The target is a Cupin type-2 domain-containing protein from Bifidobacterium.

Target sequence: MNTDESQMQVLPDLTNMVSVQPEATVSRTVMHTEGGNVVLFSFDTGQQLSEHTAAMPVFVQVLSGRLLIKGGDDEQEVAPGELVYFPTRLPHAITALEPSVMMLTMITPARARNAIDA

Starting minibinder sequence: SLEEMIKRRVPRRIKVIKAYGYVIIKRKGYGAALYIPELNLEYHITLEEELEKVIKELKKLGIKFEIIDDFLW

Modelled complex:
């Protein structure tokens, strides 16, 4: 969001910007700003994002459905109304327990000199 | 069969997408995605063997694509 000309960006129909596809994990970047990105994911039942560490910190919300989210040695079922935070060093994985839509918010520095080493 | 595996991974979208080119996004330390610029969609590919099969099928079908690494911007 621009600070000098400060123009609000609105996504009027967020939940319809992705749809669950048969036997697939699909994503769409819906907002790309100097401060970060917002990405929507859709999962068919049983679809996964494999265990890895993220290159930047992320927040996760479930917009519909239900996910099993693993972070480090912990596992939690996550549903709409809940918020998850992953630091960059924490291994995490996501499994869809039913057809689901997830919003992932990534914090991206404008210039990430130290991120080259990550 | 290999054809059946590929049809399950990329089958129903390939005819629509074929004309516009694709992007393979490789992410350090884990999987990849097939990005379809016309649709602004990524299909996630979590296994290396699946990625190799997708690349082979794209080449076989003559579909234009580029490969990029997504380390950070």
């Amino acid at each position: 969001m621009n600070t000098d000309e400060s123009q609000m960006q609105v996504l009027p129909d967020l939940t319809n910007m992705v749809s669950v596809q048969p036997e697939a994990t699909v994503s769409r970047t819906v907002m790309h700003t100097e401060g970060g990105n917002v990405v929507l994911f859709s999962f068919d039942t049983g679809q996964q994002l494999s265990e890895h560490t993220a290159a930047m910190p992320v927040f996760v919300q479930v917009l519909s459905g239900r996910l099993l989210i693993k972070g480090g040695d912990d596992e939690q079922e996550v549903a709409p109304g809940e918020l998850v935070y992953f630091p960059t060093r924490l291994p995490h994985a996501i499994t869809a327990l039913e057809p689901s839509v997830m919003m992932l918010t990534m914090i991206t520095p404008a210039r990430a000199r130290n991120a080259i080493d990550a | 069969s290999l054809e059946e595996m590929i049809k399950r991974r990329v089958p129903r979208r390939i005819k629509v997408i074929k004309a516009y080119g694709y992007v393979i996004i490789k992410r350090k330390g884990y999987g990849a995605a097939l990005y379809i610029p016309e649709l602004n969609l990524e299909y996630h590919i979590t296994l290396e063997e699946e990625l190799e099969k997708v690349i082979k099928e794209l080449k076989k079908l003559g579909i234009k694509f580029e490969i990029i690494d997504d380390f950070l911007w």

All structures and binding outcomes here are computed predictions, with no experimental support.

In round 1, when E49K+W73F is introduced into the starting binder, predicted binding improves greatly. Neither E49 nor K49, in the binder's second helix, keeps hold of the target. The terminal W73 also lacks a lasting contact, but F73 settles into a largely hydrophobic pocket of target F41, L49, V58, H92 and L104, the likely source of the gain. The binder also shifts, bringing its R8 and R9 to target E23 and its R12 to target P22. This design becomes the reference for subsequent replacements.

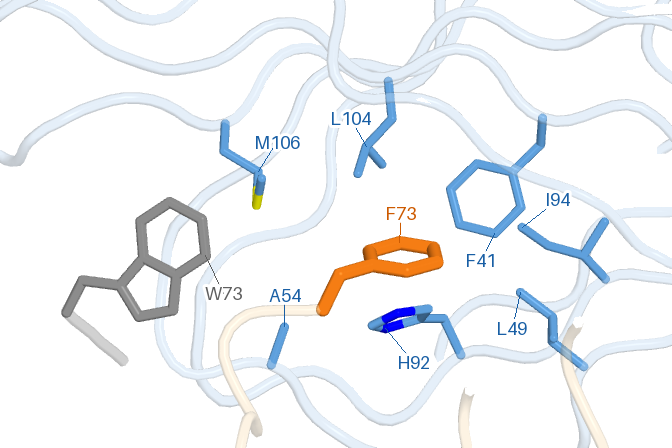
W73F near target F41, L49, H92 and L104, with the old binder overlaid on the new pose (old side chain gray, new orange, target residues blue). Here and below, any dashes link polar atoms that lie close in one sampled model; a bond that most other predictions lack is treated as absent in the text.

In round 2, Y43F+F73S appears to strongly disfavor predicted binding. Y43F removes the hydroxyl from a residue that hydrogen-bonds to target Q21, while serine is probably too small and polar for the pocket. The variant cannot be placed reliably, and the reference stays.

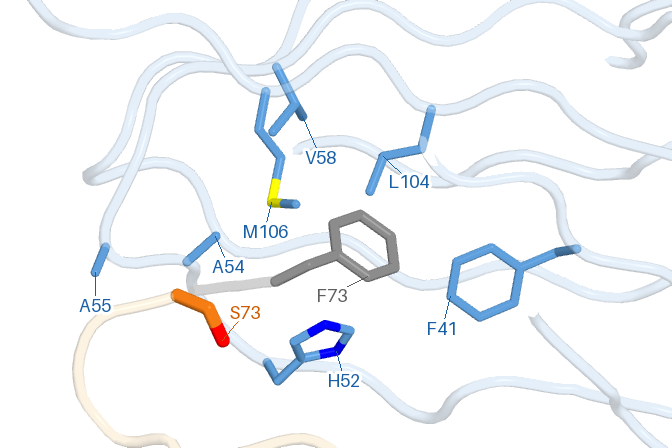
F73S overlaid on the reference pose, near target F41, V58 and L104.

Round 3 introduces N40Q+L72R, giving a severely compromised predicted affinity. In the reference, binder N40 hydrogen-bonds to target R28 and T29, and binder L72 rests against target M56. A longer amide and a charge beside methionine may fit poorly, but no dependable model confirms either explanation.

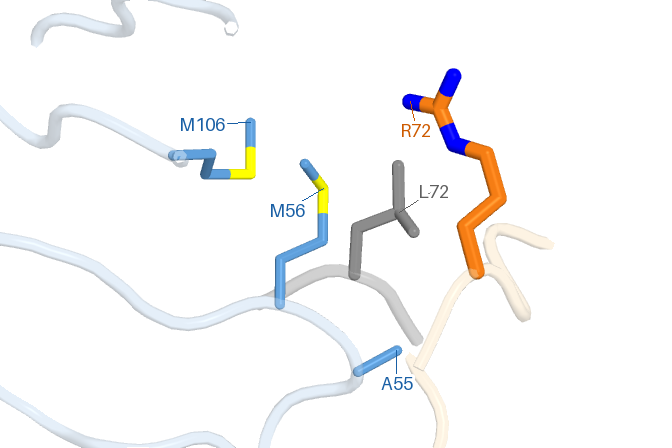
L72R overlaid on the reference pose, near target A55, M56 and M106.

The E42I+H44D change in round 4 seems to hurt modelled binding badly. Binder E42 and H44, in the third strand, pair backbone to backbone with target S27 and T25, and both make further hydrogen bonds to S27. The histidine also lies against target V26, F41 and L49, where a carboxylate is probably unwelcome. The variant's placement is uncertain.

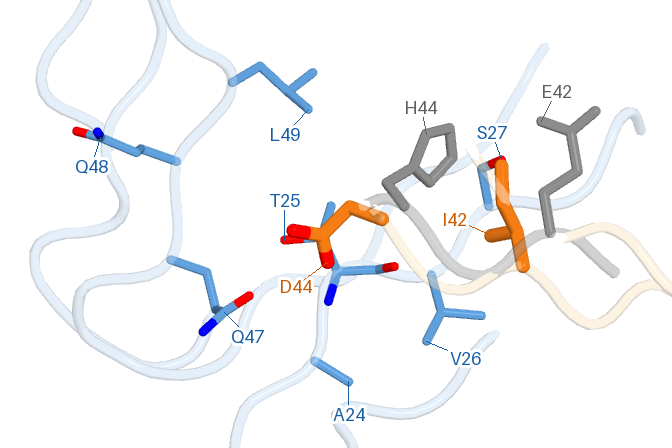
E42I+H44D overlaid on the reference pose, near target T25, V26, S27 and L49.

When R8F+F73Y enters the reference in round 5, predicted binding is greatly weakened. Binder F8 loses the arginine's salt bridge to target E23. Binder Y73 stays in the pocket and hydrogen-bonds to target H52 and H92, but the binder shifts, losing hydrogen bonds to target P22, E23 and S27. New polar contacts do not necessarily repay those given up.

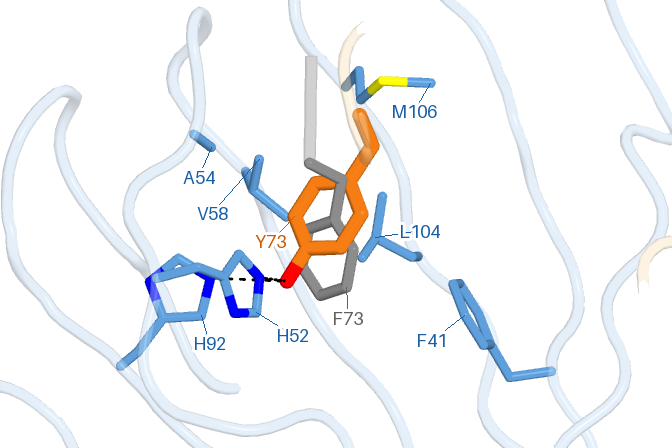
F73Y among target F41, H52, H92 and L104.

Taken together, the round 6 replacements Y43R+F73I appear to disfavor computed binding heavily. They remove the binder's aromatic rings from target Q21 and V26 and from the pocket. No trustworthy arrangement emerges, so lost ring packing is only a plausible cause.

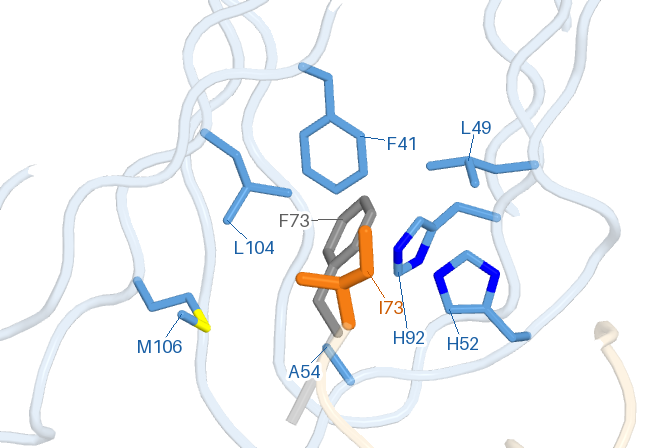
F73I near target F41, L49, H92 and L104.

In round 7, Y30F+F73V gives a lower predicted affinity. Binder F30 keeps the tyrosine's contacts with target L49 and H52 but loses target S50. Binder V73 packs only against target M106, suggesting that a small hydrophobic side chain cannot fill the pocket.

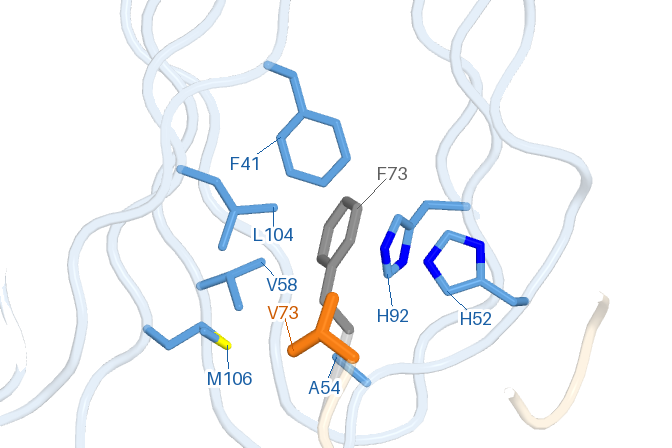
F73V near target F41, V58, L104 and M106.

The R9Q+K49E change in round 8 seems to do little to predicted binding. Binder Q9 gives up a salt bridge to target E23 but still touches that residue and hydrogen-bonds to its backbone. Binder position 49 remains out of contact. Binder R12 and R13 also lose hydrogen bonds, suggesting some slack along the first helix. The reference is kept.

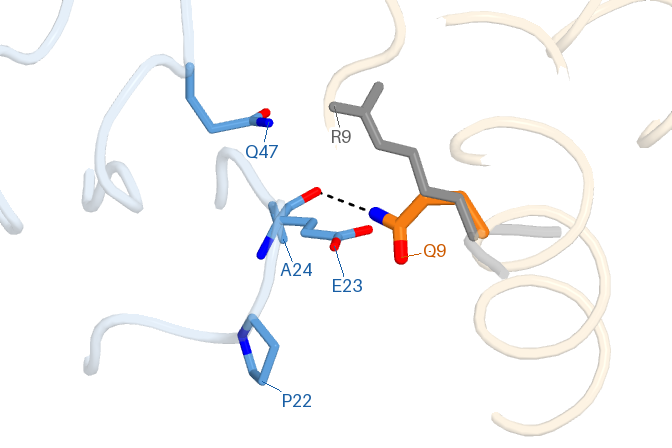
R9Q near target P22, E23 and A24.

When round 9 introduces R9K+L41P, modelled binding falls sharply, with no reliable placement. Binder K9 retains the charge with which arginine pairs with target E23. Proline is the likelier culprit: it replaces a leucine lying against target V26 and R28, and its constrained backbone lacks the amide hydrogen used in strand pairing.

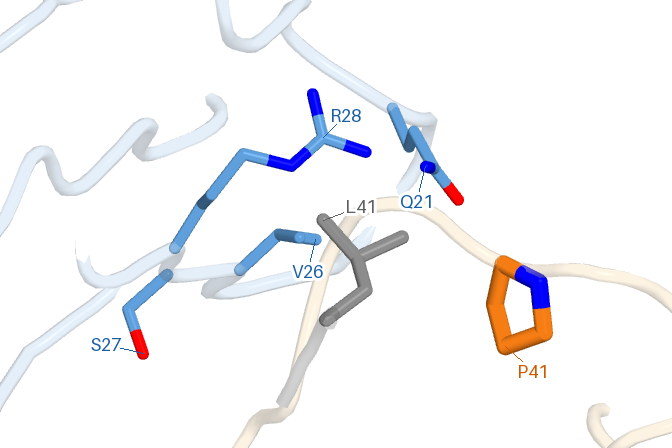
L41P overlaid on the reference pose, near target V26, S27 and R28.

In round 10, L39F+F73R appears highly unfavorable for predicted binding. Binder L39 uses its backbone to hydrogen-bond to target R28, while binder F73 occupies the pocket. Burying arginine's charge there would probably be costly, although the model is too uncertain to show new contacts.

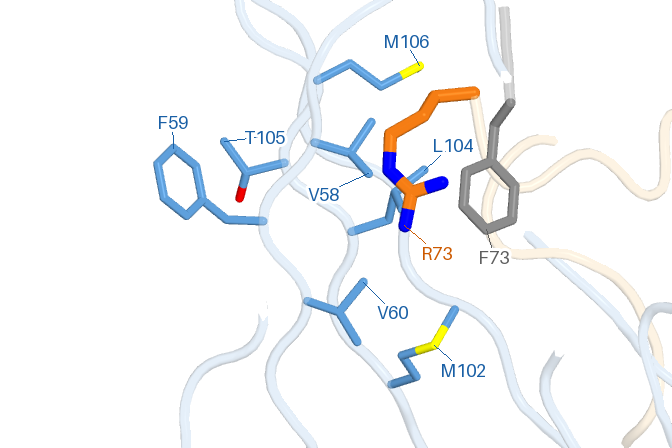
F73R overlaid on the reference pose, near target V58, L104 and M106.

Introduced in round 11, E42F+F73Y gives a reduced computed affinity. Binder F42 preserves the backbone pairing with target S27 but trades the additional hydrogen bond for packing. Binder Y73 now packs only against target F41 and M106, and binder R9 and R12 lose polar contacts with the target's P22–E23 loop. Either replacement could be responsible.

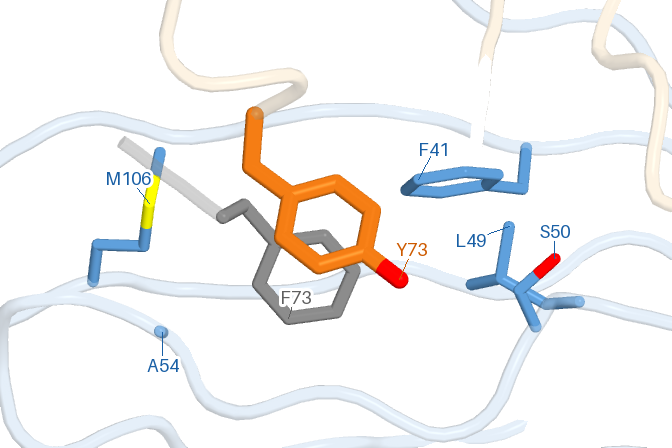
F73Y near target F41, L49 and M106, with the old binder overlaid on the new pose.

The P11A+R13Q change in round 12 seems to help predicted binding. The contacts do not explain this: binder position 11 has no lasting contact before or after, and binder Q13 loses a hydrogen bond to the backbone of target E23. Alanine suits a helix better than proline and may steady the first helix, but it is not tested alone. Both replacements join the reference.

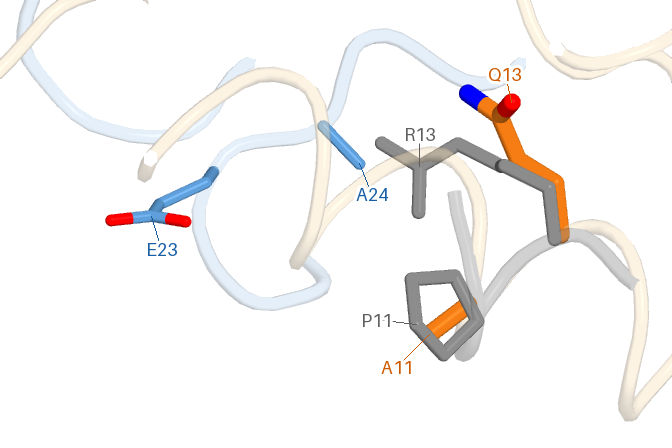
P11A+R13Q with target E23 and A24.

When L39Y+F73W is introduced into this new reference in round 13, predicted binding is much weaker. Binder Y39 only grazes target R28, losing the backbone hydrogen bond. Binder W73 enters the pocket this time, reaching target A54 and I94 as well, but lacks the backbone hydrogen bond that F73 now makes to target H52. Binder L72 also leaves target M56, so the larger ring may disturb the tail.

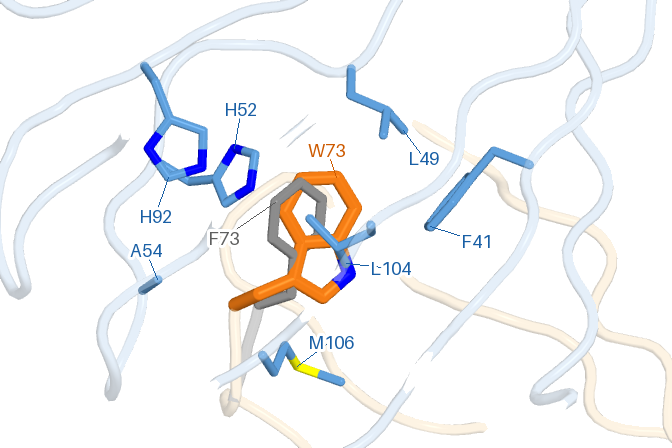
F73W among target F41, L49, H52, H92 and L104.

As a pair, R12L+F73I in round 14 appears to disfavor modelled binding. Binder L12 forfeits a salt bridge to target E23 and merely brushes target Q21. Binder I73 contacts target F41, L104 and M106 but misses L49, V58 and H92, again suggesting an underfilled pocket.

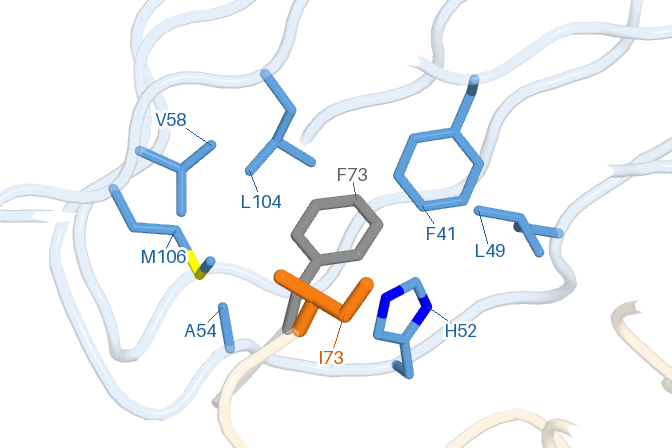
F73I near target F41, V58, L104 and M106.

Round 15 brings R8N+L41Q, and expected affinity is compromised. Binder N8 loses the salt bridge to target E23. Binder Q41 still lies against target V26 and R28, but the nearby binder residues L39 and Y43 lose their hydrogen bonds to target R28 and Q21. A polar side chain may seat this strand less well than leucine.

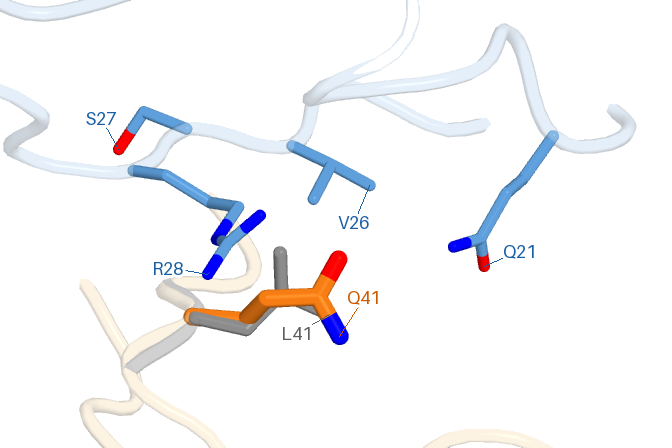
L41Q near target Q21, V26 and R28.

The L39P+F73V change in round 16 seems to hurt predicted binding severely. Binder P39 hardly meets target R28, and the backbone hydrogen bonds to it from binder positions 39 and 40 disappear, as does binder Y43's hold on target Q21. Binder V73 reaches only target F41, L104 and M106. Both strand and pocket appear to suffer.

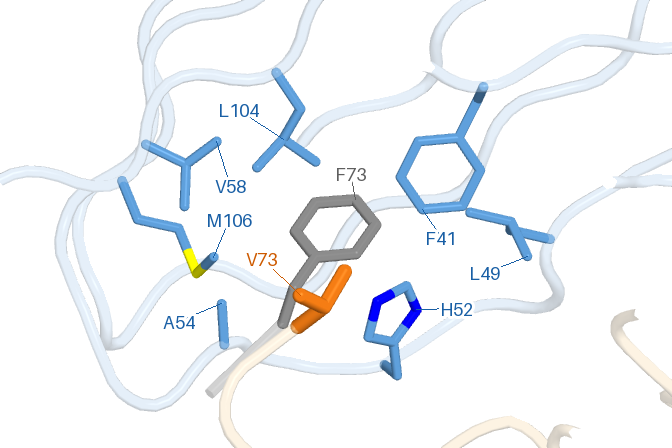
F73V near target F41, L49, L104 and M106.

When R8Y+Y30S is introduced in round 17, computed binding drops steeply. Binder Y8 touches target E23 but cannot form a salt bridge. Binder S30 loses the ring's packing against target L49 and H52 and only skims target S50. Binder R12 also releases target E23, and binder L72 releases target A55 and M56, so the losses extend beyond the replaced sites.

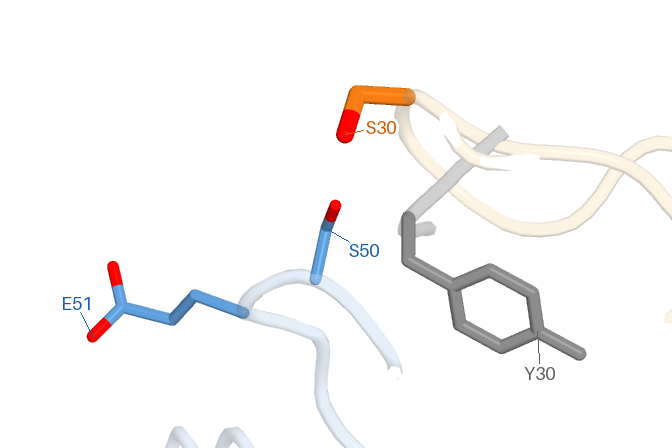
Y30S near target S50 and E51, with the old binder overlaid on the new pose.

In round 18, Y30R+L41E appears to work strongly against predicted binding. Binder R30 makes no persistent contact where tyrosine meets target L49 and H52. Binder E41 stays against target V26 and R28 but gains no salt bridge to the arginine. Lost ring packing and a charge beside valine may both contribute.

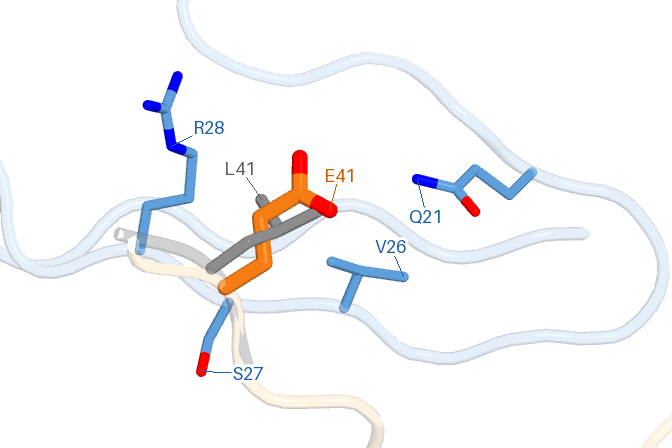
L41E near target V26, S27 and R28.

In round 19, K49E+L72K gives a predicted affinity that is essentially conserved. Binder position 49 again stays clear of the target. Binder K72 packs against target M56 as leucine does, presumably through its aliphatic stem, while its backbone pairing moves from target A55 to M56. The reference is retained.

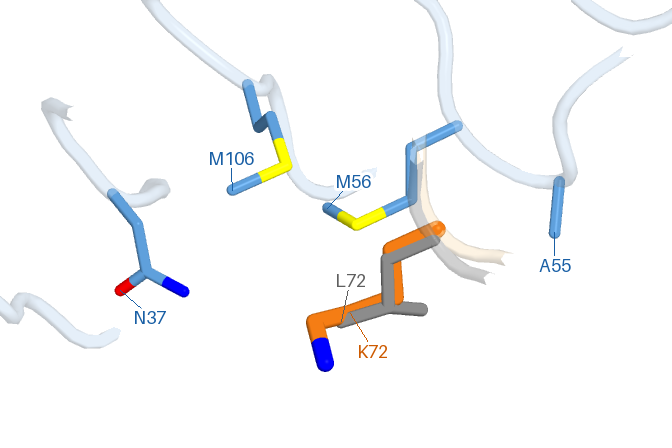
L72K near target A55, M56 and M106.

The best design overall is the round 12 reference, which carries P11A+R13Q+E49K+W73F and is predicted to bind far better than the start.

Final sequence: SLEEMIKRRVARQIKVIKAYGYVIIKRKGYGAALYIPELNLEYHITLEKELEKVIKELKKLGIKFEIIDDFLF

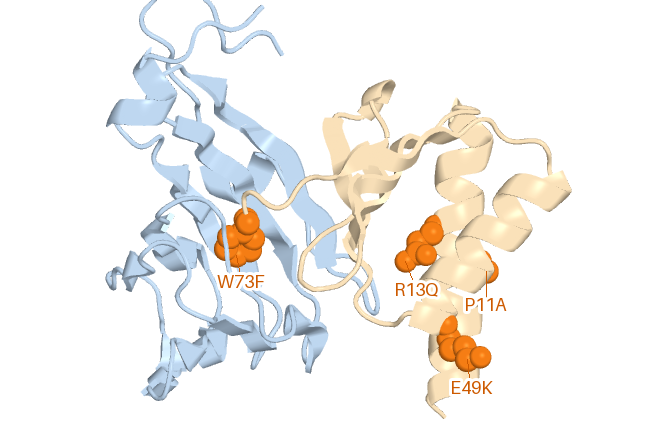
The final complex, with the target pale blue, the binder pale orange and side chains that differ from the start as orange spheres.

Against this target, the predictions favor phenylalanine at binder position 73, filling the pocket of target F41, L49, V58, H92 and L104. Every smaller, larger or more polar alternative tried fares worse, though always alongside a second replacement. They also favor an aromatic ring at binder position 30, against target L49 and H52, over serine or arginine.

Along target T25–T29, the predictions favor an undisturbed binder stretch from L39 to H44: L39 and N40 for hydrogen bonds, hydrophobic L41, E42 and H44 for strand pairing, and Y43 reaching target Q21. Variants with proline or added charges in this stretch fare poorly.

In the binder's first helix, the models prefer A11 with Q13, and arginines at 8 and 12 facing target E23, while position 9 appears to accept glutamine. Binder position 49 seems to tolerate either charge, and position 72 accepts leucine or lysine against target M56. The changes to avoid are those that underfill or charge the pocket, disrupt the paired strand, or remove the ring at binder position 30.